Tuning a minibinder against a TetR family regulator

The starting design is a 66-residue minibinder that lays two helices against a largely helical surface of its target, a TetR family transcriptional regulator from Bacillales.

Starting design: HDDDSDDFREFAEFFAKLFSRYLKSGNASPRSREIAEESLAWFFLFFDEDGKFTLEEVLRLFRRFQ

Target: MKEKITTQSIILFEKKGFSQTSIQDIVDVLEVTKGTFYYYFSSKEQLLMDIHSDYITNLLERQQLILDNQNLSQKEKLSRTIRLLVTDIADKGPSARVFFREVRHLANENIENIKKKRDQFRLNIEKTVNEGVQQGEFRKGLRTDMITFGILGITNWSYQWYKPDGEISIDELVEIYVDMILKGIEQ

Computed backbone of the complex, before any changes:
Amino acid sequence: MKEKITTQSIILFEKKGFSQTSIQDIVDVLEVTKGTFYYYFSSKEQLLMDIHSDYITNLLERQQLILDNQNLSQKEKLSRTIRLLVTDIADKGPSARVFFREVRHLANENIENIKKKRDQFRLNIEKTVNEGVQQGEFRKGLRTDMITFGILGITNWSYQWYKPDGEISIDELVEIYVDMILKGIEQ
Amino acid sequence: HDDDSDDFREFAEFFAKLFSRYLKSGNASPRSREIAEESLAWFFLFFDEDGKFTLEEVLRLFRRFQ
């Protein structure tokens, strides 16, 4: 039941927005009561916070698997990280879209934990770029902070325009973004 | 990170130069170059909080470094 409430809430938050979705809307679709909702979640805000925490925790875990692979160059780690971010548009679209769009509605100490994890994800990208410079894979004199911000920016912006059933496949979009970034920074 | 037009312009010029290297590589199809350019330009407009730039102005800035 908890998972059903979470899944239906993600669908409603994506369609209508967090502020426009009531607890009554959620329980009506599932044919349950508000009492059932409150058994699992203290509030709509707690549910939104749980959605955010679950997404960023999973994203960091997937990133860490890339970073821990000693057989990958920094170029390969960066390519796989960009692929991770872009493929989520198709594979985790509703959850990821809620995560990136609705963070402003979180207003408690748990925002700080989510921000720390998001910052760690960003810092891990920046470290990969810096290590690539130090190891001679990427050219010197790069603004690694700007490169990192640009990667996150173009991938996050893609949630606004990318359509899985459109003319461009998710794998093609990955290739475009990886090629653009790597050609810009490689030796 | 970009809260004002000086930081925005510095950021846009950095990426315009990075994008110029991508274009010179010669490996991207015209379609891929169009998608990359438009995605980057719309990203910069997203961070133009004061609405100081249009899409055409950002694209013109990118093309000046080509």

Below, residues numbered up to 66 are the binder's, and those above 100 are the target's. Binder helix 1 runs from R143 and M146 across I147 and G150 to M180, K183 and G184. Helix 2 returns past I176 and Y177 toward I154, W157 and F149. Every structure and effect described here is computed, and none has been confirmed by experiment. Each trial alters the incumbent, the best design so far.

Trial 1. Problem: W42, in helix 2, rests against target W157. What is the expected effect of W42E on binding? Solution: Essentially none is expected, and the starting design remains the incumbent. Glutamate still reaches W157, which suggests that this contact does not require an aromatic ring.

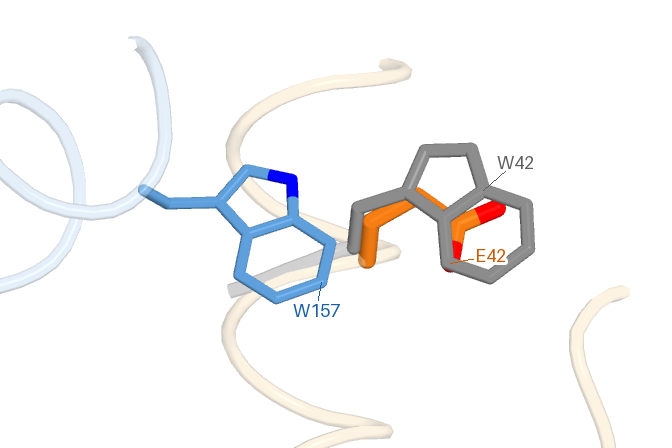
W42E beside target W157, with the old side chain gray, the new one orange and the target blue. Dashes in these pictures mark polar contacts in a single prediction; the text goes by what most predictions agree on, which may be fewer bonds.

Trial 2. Problem: In helix 1, F14 touches R143, M146 and I147, while F15 touches M146, I147 and G150. Do F14Y and F15W together weaken the interaction? Solution: No, it is predicted to tighten, and this variant becomes the incumbent. Y14 keeps its neighbours and hydrogen-bonds to the R143 backbone. W15 bonds to the M146 backbone and lies against I147, G150, I154 and I181, while F43 leaves G150. Rings that both pack and donate a hydrogen bond probably suit this patch, though neither substitution can be credited alone.

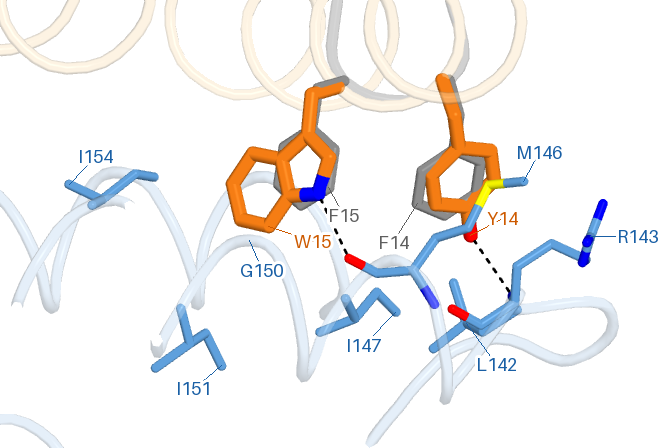
F14Y and F15W with target R143, M146, I147, G150 and I154.

Trial 3. Problem: F11, in helix 1, covers M146, F149 and G150. If we make F11Q, do we lose affinity? Solution: No, predicted affinity is kept, and the incumbent stays. Q11 still meets M146 and F149, and F43 regains G150, perhaps compensating. Elsewhere, R31 moves its salt bridge from E172 to E167.

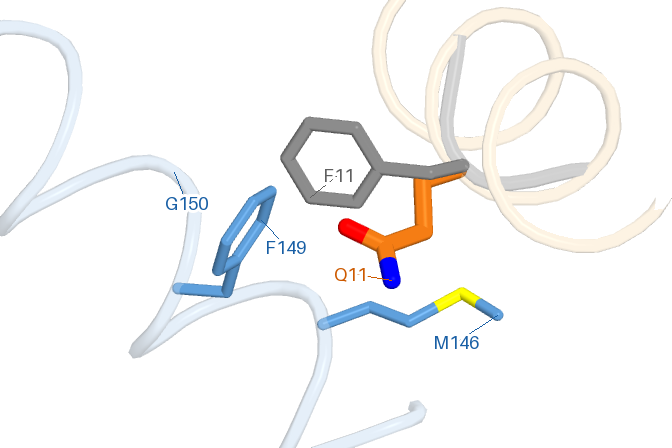
F11Q with target M146, F149 and G150.

Trial 4. Problem: In helix 1, R21 hydrogen-bonds to the backbone of G184 and E186, and S25 touches K183. In helix 2, F43 sits on F149, G153 and I154. Do R21S, S25W and F43Y improve binding? Solution: No, the prediction is a large regression, and the variant is dropped. The binder cannot be placed reliably, so its contacts offer no explanation. Serine may be too short for arginine's bonds, or the larger rings may crowd the interface.

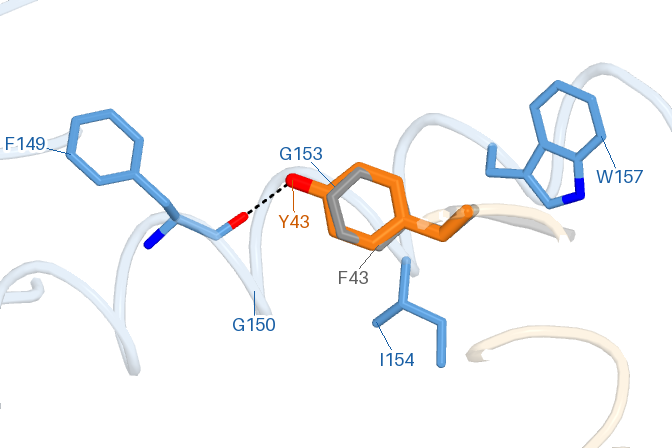
F43Y with target F149, G153, I154 and W157.

Trial 5. Problem: F11 covers M146, F149 and G150, and L18, further along helix 1, touches G184. Is F11M with L18V affinity-enhancing, affinity-reducing or affinity-neutral? Solution: Affinity-neutral in the prediction, so neither is kept. M11 retains M146 and F149, and V18 retains G184. Other hydrophobic side chains seem adequate at both positions.

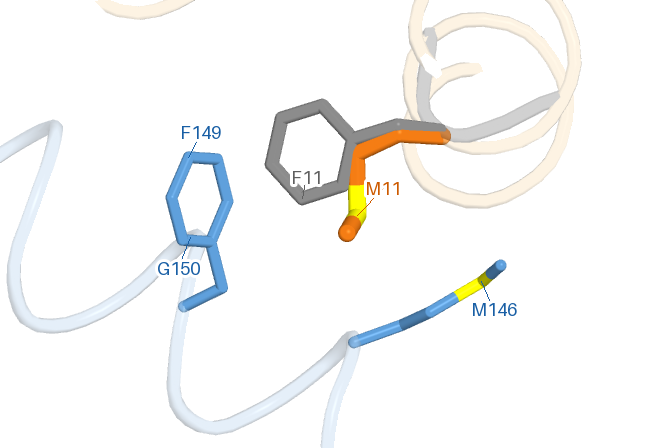
F11M with target M146, F149 and G150.

Trial 6. Problem: F46, in helix 2, leans on W157. What should we expect from F46D? Solution: It is expected to enhance binding, and it joins the incumbent. D46 still touches W157, and W15 gains I151. Aspartate may suit a partly exposed edge better than phenylalanine, but it forms no salt bridge with the target, and the contacts do not clearly explain the gain.

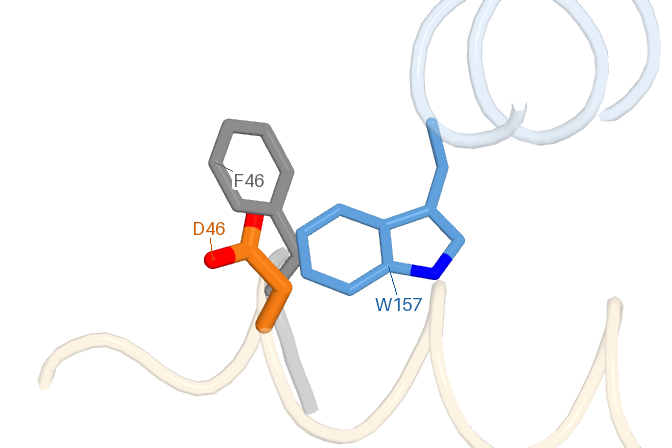
F46D beside target W157.

Trial 7. Problem: L18 lies against G184. Does L18I weaken the interaction? Solution: No, the modelled interaction is essentially unaffected, and leucine stays. Isoleucine makes the same contact, so, as with valine, branching appears to matter little here.

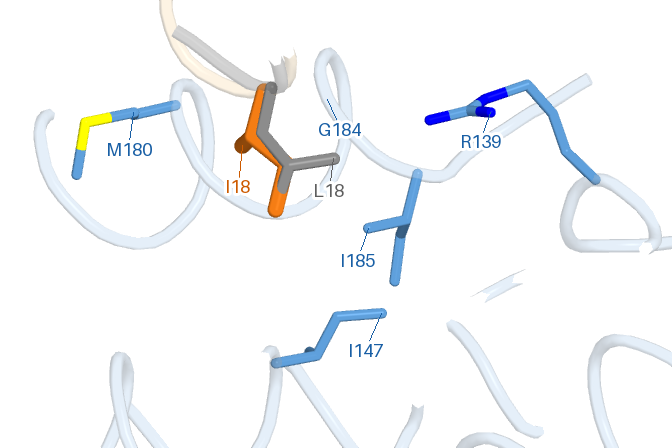
L18I with target I147, M180, G184 and I185.

Trial 8. Problem: N27, in the loop between helices 1 and 2, only grazes K183. Does N27S cost us affinity? Solution: No, computed affinity holds, and the incumbent is unchanged. S27 hydrogen-bonds to D179. Such a bond may gain little when water could satisfy both partners anyway.

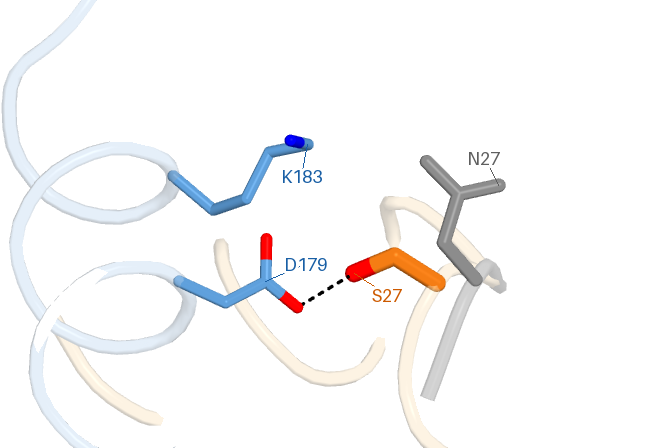
N27S with target D179 and K183.

Trial 9. Problem: F19, in helix 1, rests on M180, R21 bonds to the backbone of G184 and E186, and I35, in helix 2, meets I168 and I176. Is the variant with F19R, R21Y and I35V an improvement? Solution: No, it is a severe predicted regression and is discarded. No dependable bound arrangement emerges. Placing a charge against nonpolar M180 and removing arginine's bonds are plausible causes, but the substitutions cannot be separated.

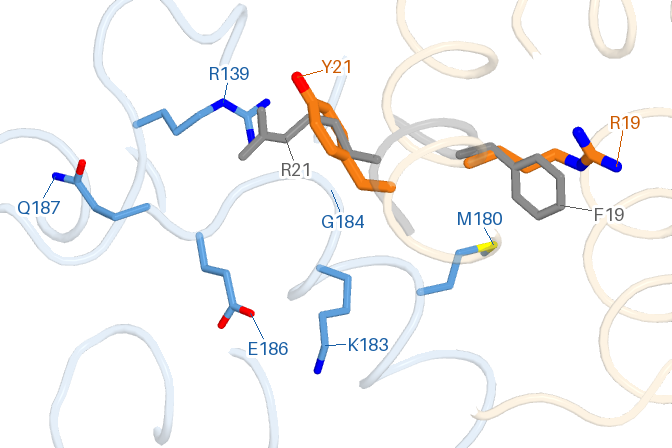
F19R and R21Y with target R139, M180, G184 and E186.

Trial 10. Problem: E10, in helix 1, forms a salt bridge with R143 and touches M146. L40, in helix 2, contacts I154 and M180. How would you categorise E10I with L40Q? Solution: Affinity-reducing, by prediction, so the incumbent stands. I10 keeps M146 but loses the salt bridge, and Q40 scarcely reaches its neighbours. Y14 also loses I147, and W15 loses I151 and its backbone bond. Either the missing charge or the poorer hydrophobic packing could be responsible.

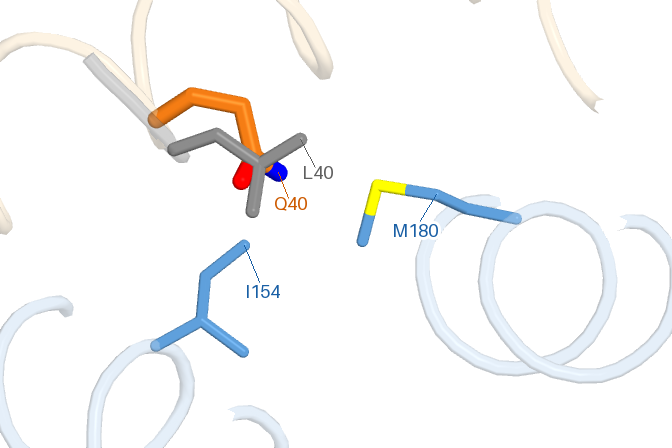
L40Q with target I154 and M180.

Trial 11. Problem: Y22, in helix 1, lies across D179, M180 and K183. In brief, what is the expected effect of Y22W? Solution: No appreciable change in binding is expected, and it is not adopted. W22 keeps those neighbours and hydrogen-bonds to D179, as N27 now does. S39 gains I154 while W15 loses it, so the changes may offset one another.

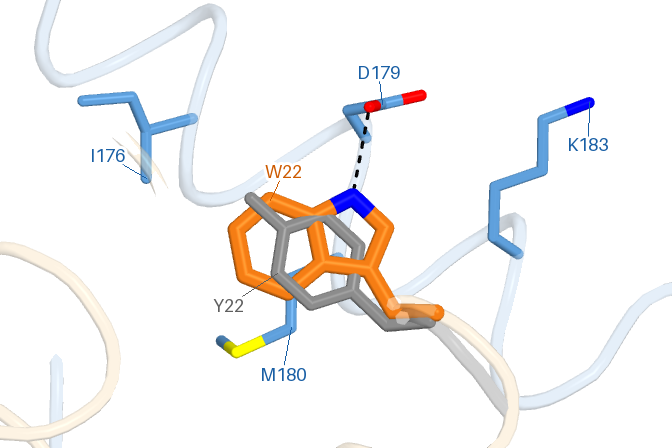
Y22W with target I176, D179, M180 and K183.

Trial 12. Problem: W15 bonds to the M146 backbone amid I147, G150, I151, I154 and I181. R21 holds the backbone of G184 and E186, and W42 touches W157. Do W15I, R21Q and W42Y weaken the interaction? Solution: Yes, the predicted interaction weakens greatly, and the incumbent stays. I15 only brushes the target, and Q21 touches K183 without the backbone bonds. Y42 still meets W157. Since position 42 tolerates even glutamate, the other two substitutions are likelier causes.

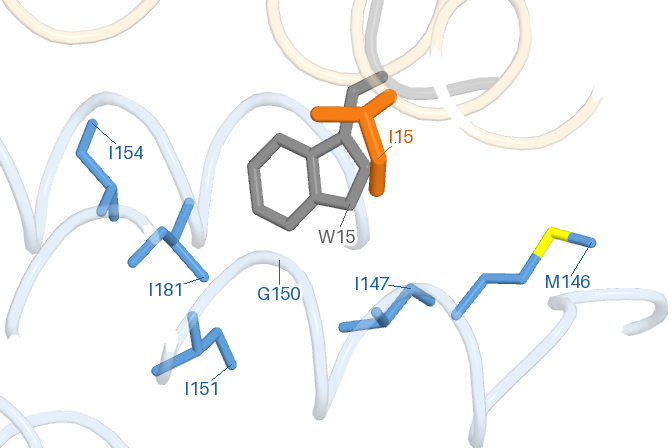
W15I with target M146, I147, G150, I154 and I181.

Trial 13. Problem: F19 contacts M180, and F43 now sits against G153, I154 and W157. If we make F19S and F43N, do we lose affinity? Solution: Yes, predicted affinity falls steeply, and both are rejected. The binder's placement becomes uncertain. Small polar side chains probably strip hydrophobic support from both helices, though each one's share is unknown.

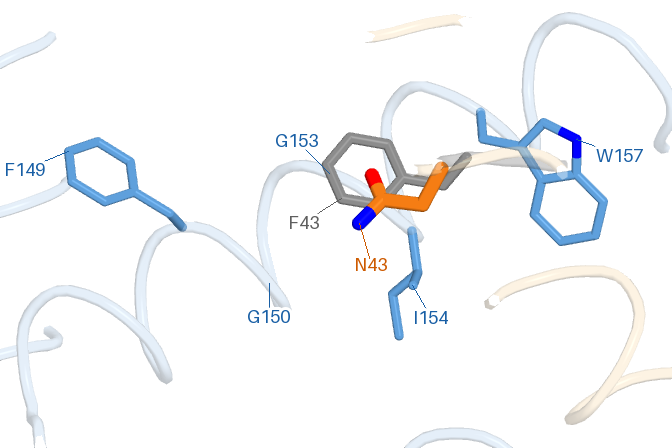
F43N with target F149, G153, I154 and W157.

Trial 14. Problem: F19 contacts M180, Y22 spans D179, M180 and K183, and N27 grazes K183. Do F19L, Y22W and N27S represent an improvement? Solution: Yes, a predicted improvement, and all three enter the incumbent. L19 keeps M180, while W22 and S27 both hydrogen-bond to D179. I35 gains W161 and A36 gains M180, although F11 loses M146 and W15 loses I151 and I154. Y22W and N27S are each neutral alone, so the benefit may come from leucine's fit or from the combination.

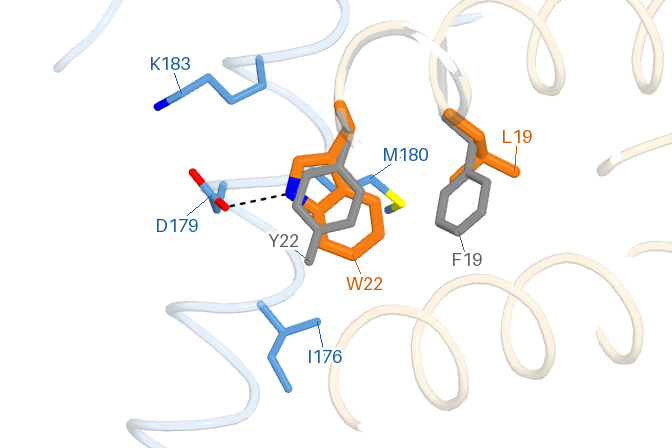
F19L and Y22W with target I176, D179, M180 and K183.

Trial 15. Problem: L18 still touches G184 in the new incumbent. In this setting, which category fits L18I? Solution: It is again computed to be affinity-neutral, and leucine remains. I18 keeps G184, and F11 recovers M146 without evident benefit.

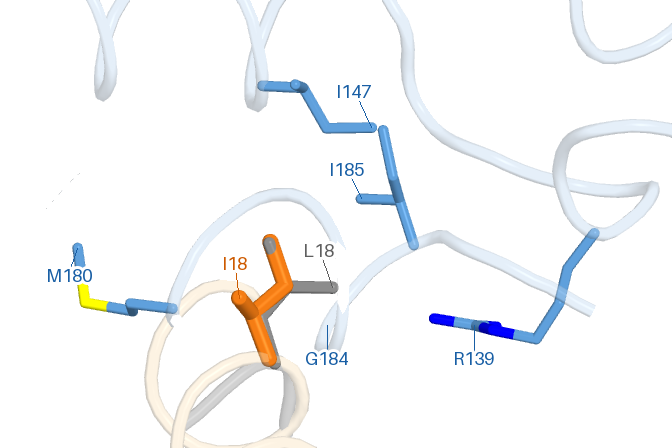
L18I with target I147, M180, G184 and I185.

Trial 16. Problem: D7, in helix 1, has no lasting contact with the target, and W42 rests on W157. What effect should D7E with W42R have? Solution: Binding is expected to stay about the same, so neither is carried forward. E7 remains unengaged, R42 lies against W157, and F11 regains M146. Position 42 seems to accept either charge.

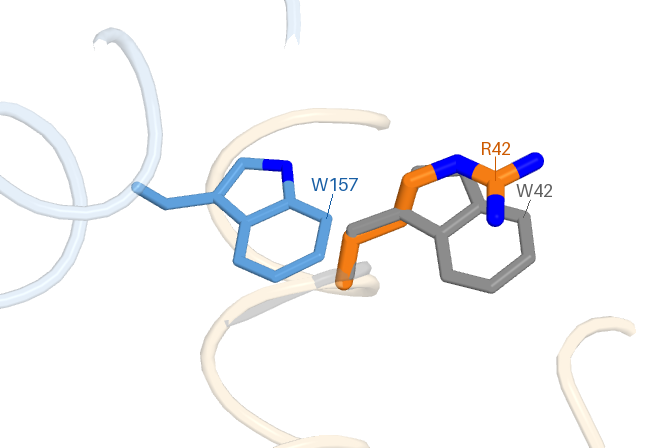
W42R beside target W157.

Trial 17. Problem: W15 bonds to the M146 backbone and contacts I147, G150, M180 and I181. L19 touches M180, and S27 bonds to D179. Do W15Y, L19A and S27T weaken the interaction? Solution: Yes, the modelled interaction is far weaker, and the incumbent stands. Y15 bonds to the backbone of M146, I147 and G150 but misses M180 and I181. A19 makes no steady contact, while T27 keeps its bond. Lost packing around M180 probably outweighs the added hydrogen bonds.

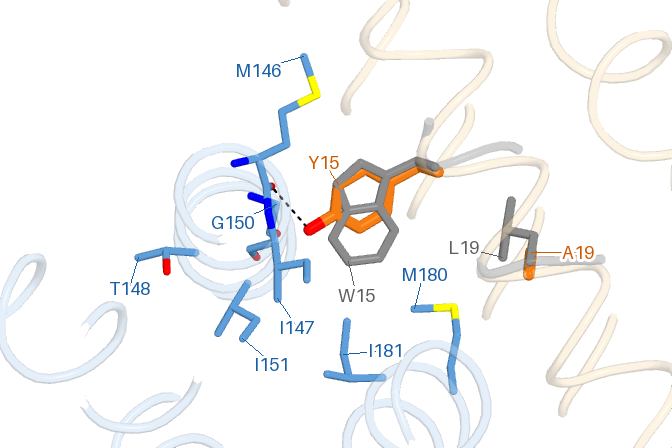
W15Y and L19A with target M146, I147, G150, M180 and I181.

Trial 18. Problem: L23 and K24, in helix 1, do not consistently touch the target, while W42 meets W157. Do we lose affinity with L23M, K24R and W42R? Solution: No, predicted affinity is preserved, and the incumbent is retained. M23 and R24 stay off the interface, which probably explains their small effect. R42 keeps W157, and a new hydrogen bond from S39 to W161 brings no clear gain.

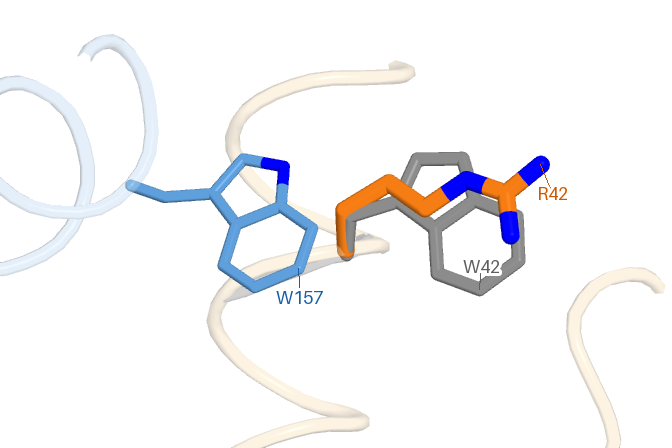
W42R beside target W157.

The best design overall comes from trial 14 and carries F14Y, F15W, F19L, Y22W, N27S and F46D. It is predicted to bind far better than the start, and its interface is modelled with confidence.

Final design: HDDDSDDFREFAEYWAKLLSRWLKSGSASPRSREIAEESLAWFFLDFDEDGKFTLEEVLRLFRRFQ

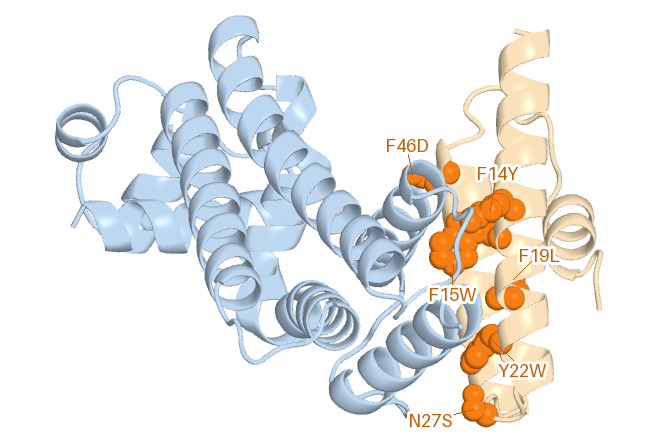
The final complex, with the target pale blue, the binder pale orange and side chains that differ from the start as orange spheres.

What does this target want? The predictions favor hydrophobic coverage supported by hydrogen bonds. On helix 1, they favor Y14 and W15, whose rings cover the patch around I147 and bond to the target's backbone, and a substantial nonpolar side chain such as L19 against M180. Around these, E10 pairs with R143, R21 holds the backbone of G184 and E186, and W22 and loop residue S27 bond to D179. On helix 2, the favored designs keep I35, L40 and F43 nonpolar and place aspartate at 46.

Positions 11, 18 and 42 tolerate some variety, and an extra hydrogen bond alone need not help. The predictions argue against shrinking W15, making position 19 tiny or polar, replacing R21 or F43, or giving up E10 and L40 together. Each of these warnings rests on combined substitutions, so the blame at any single position remains an inference.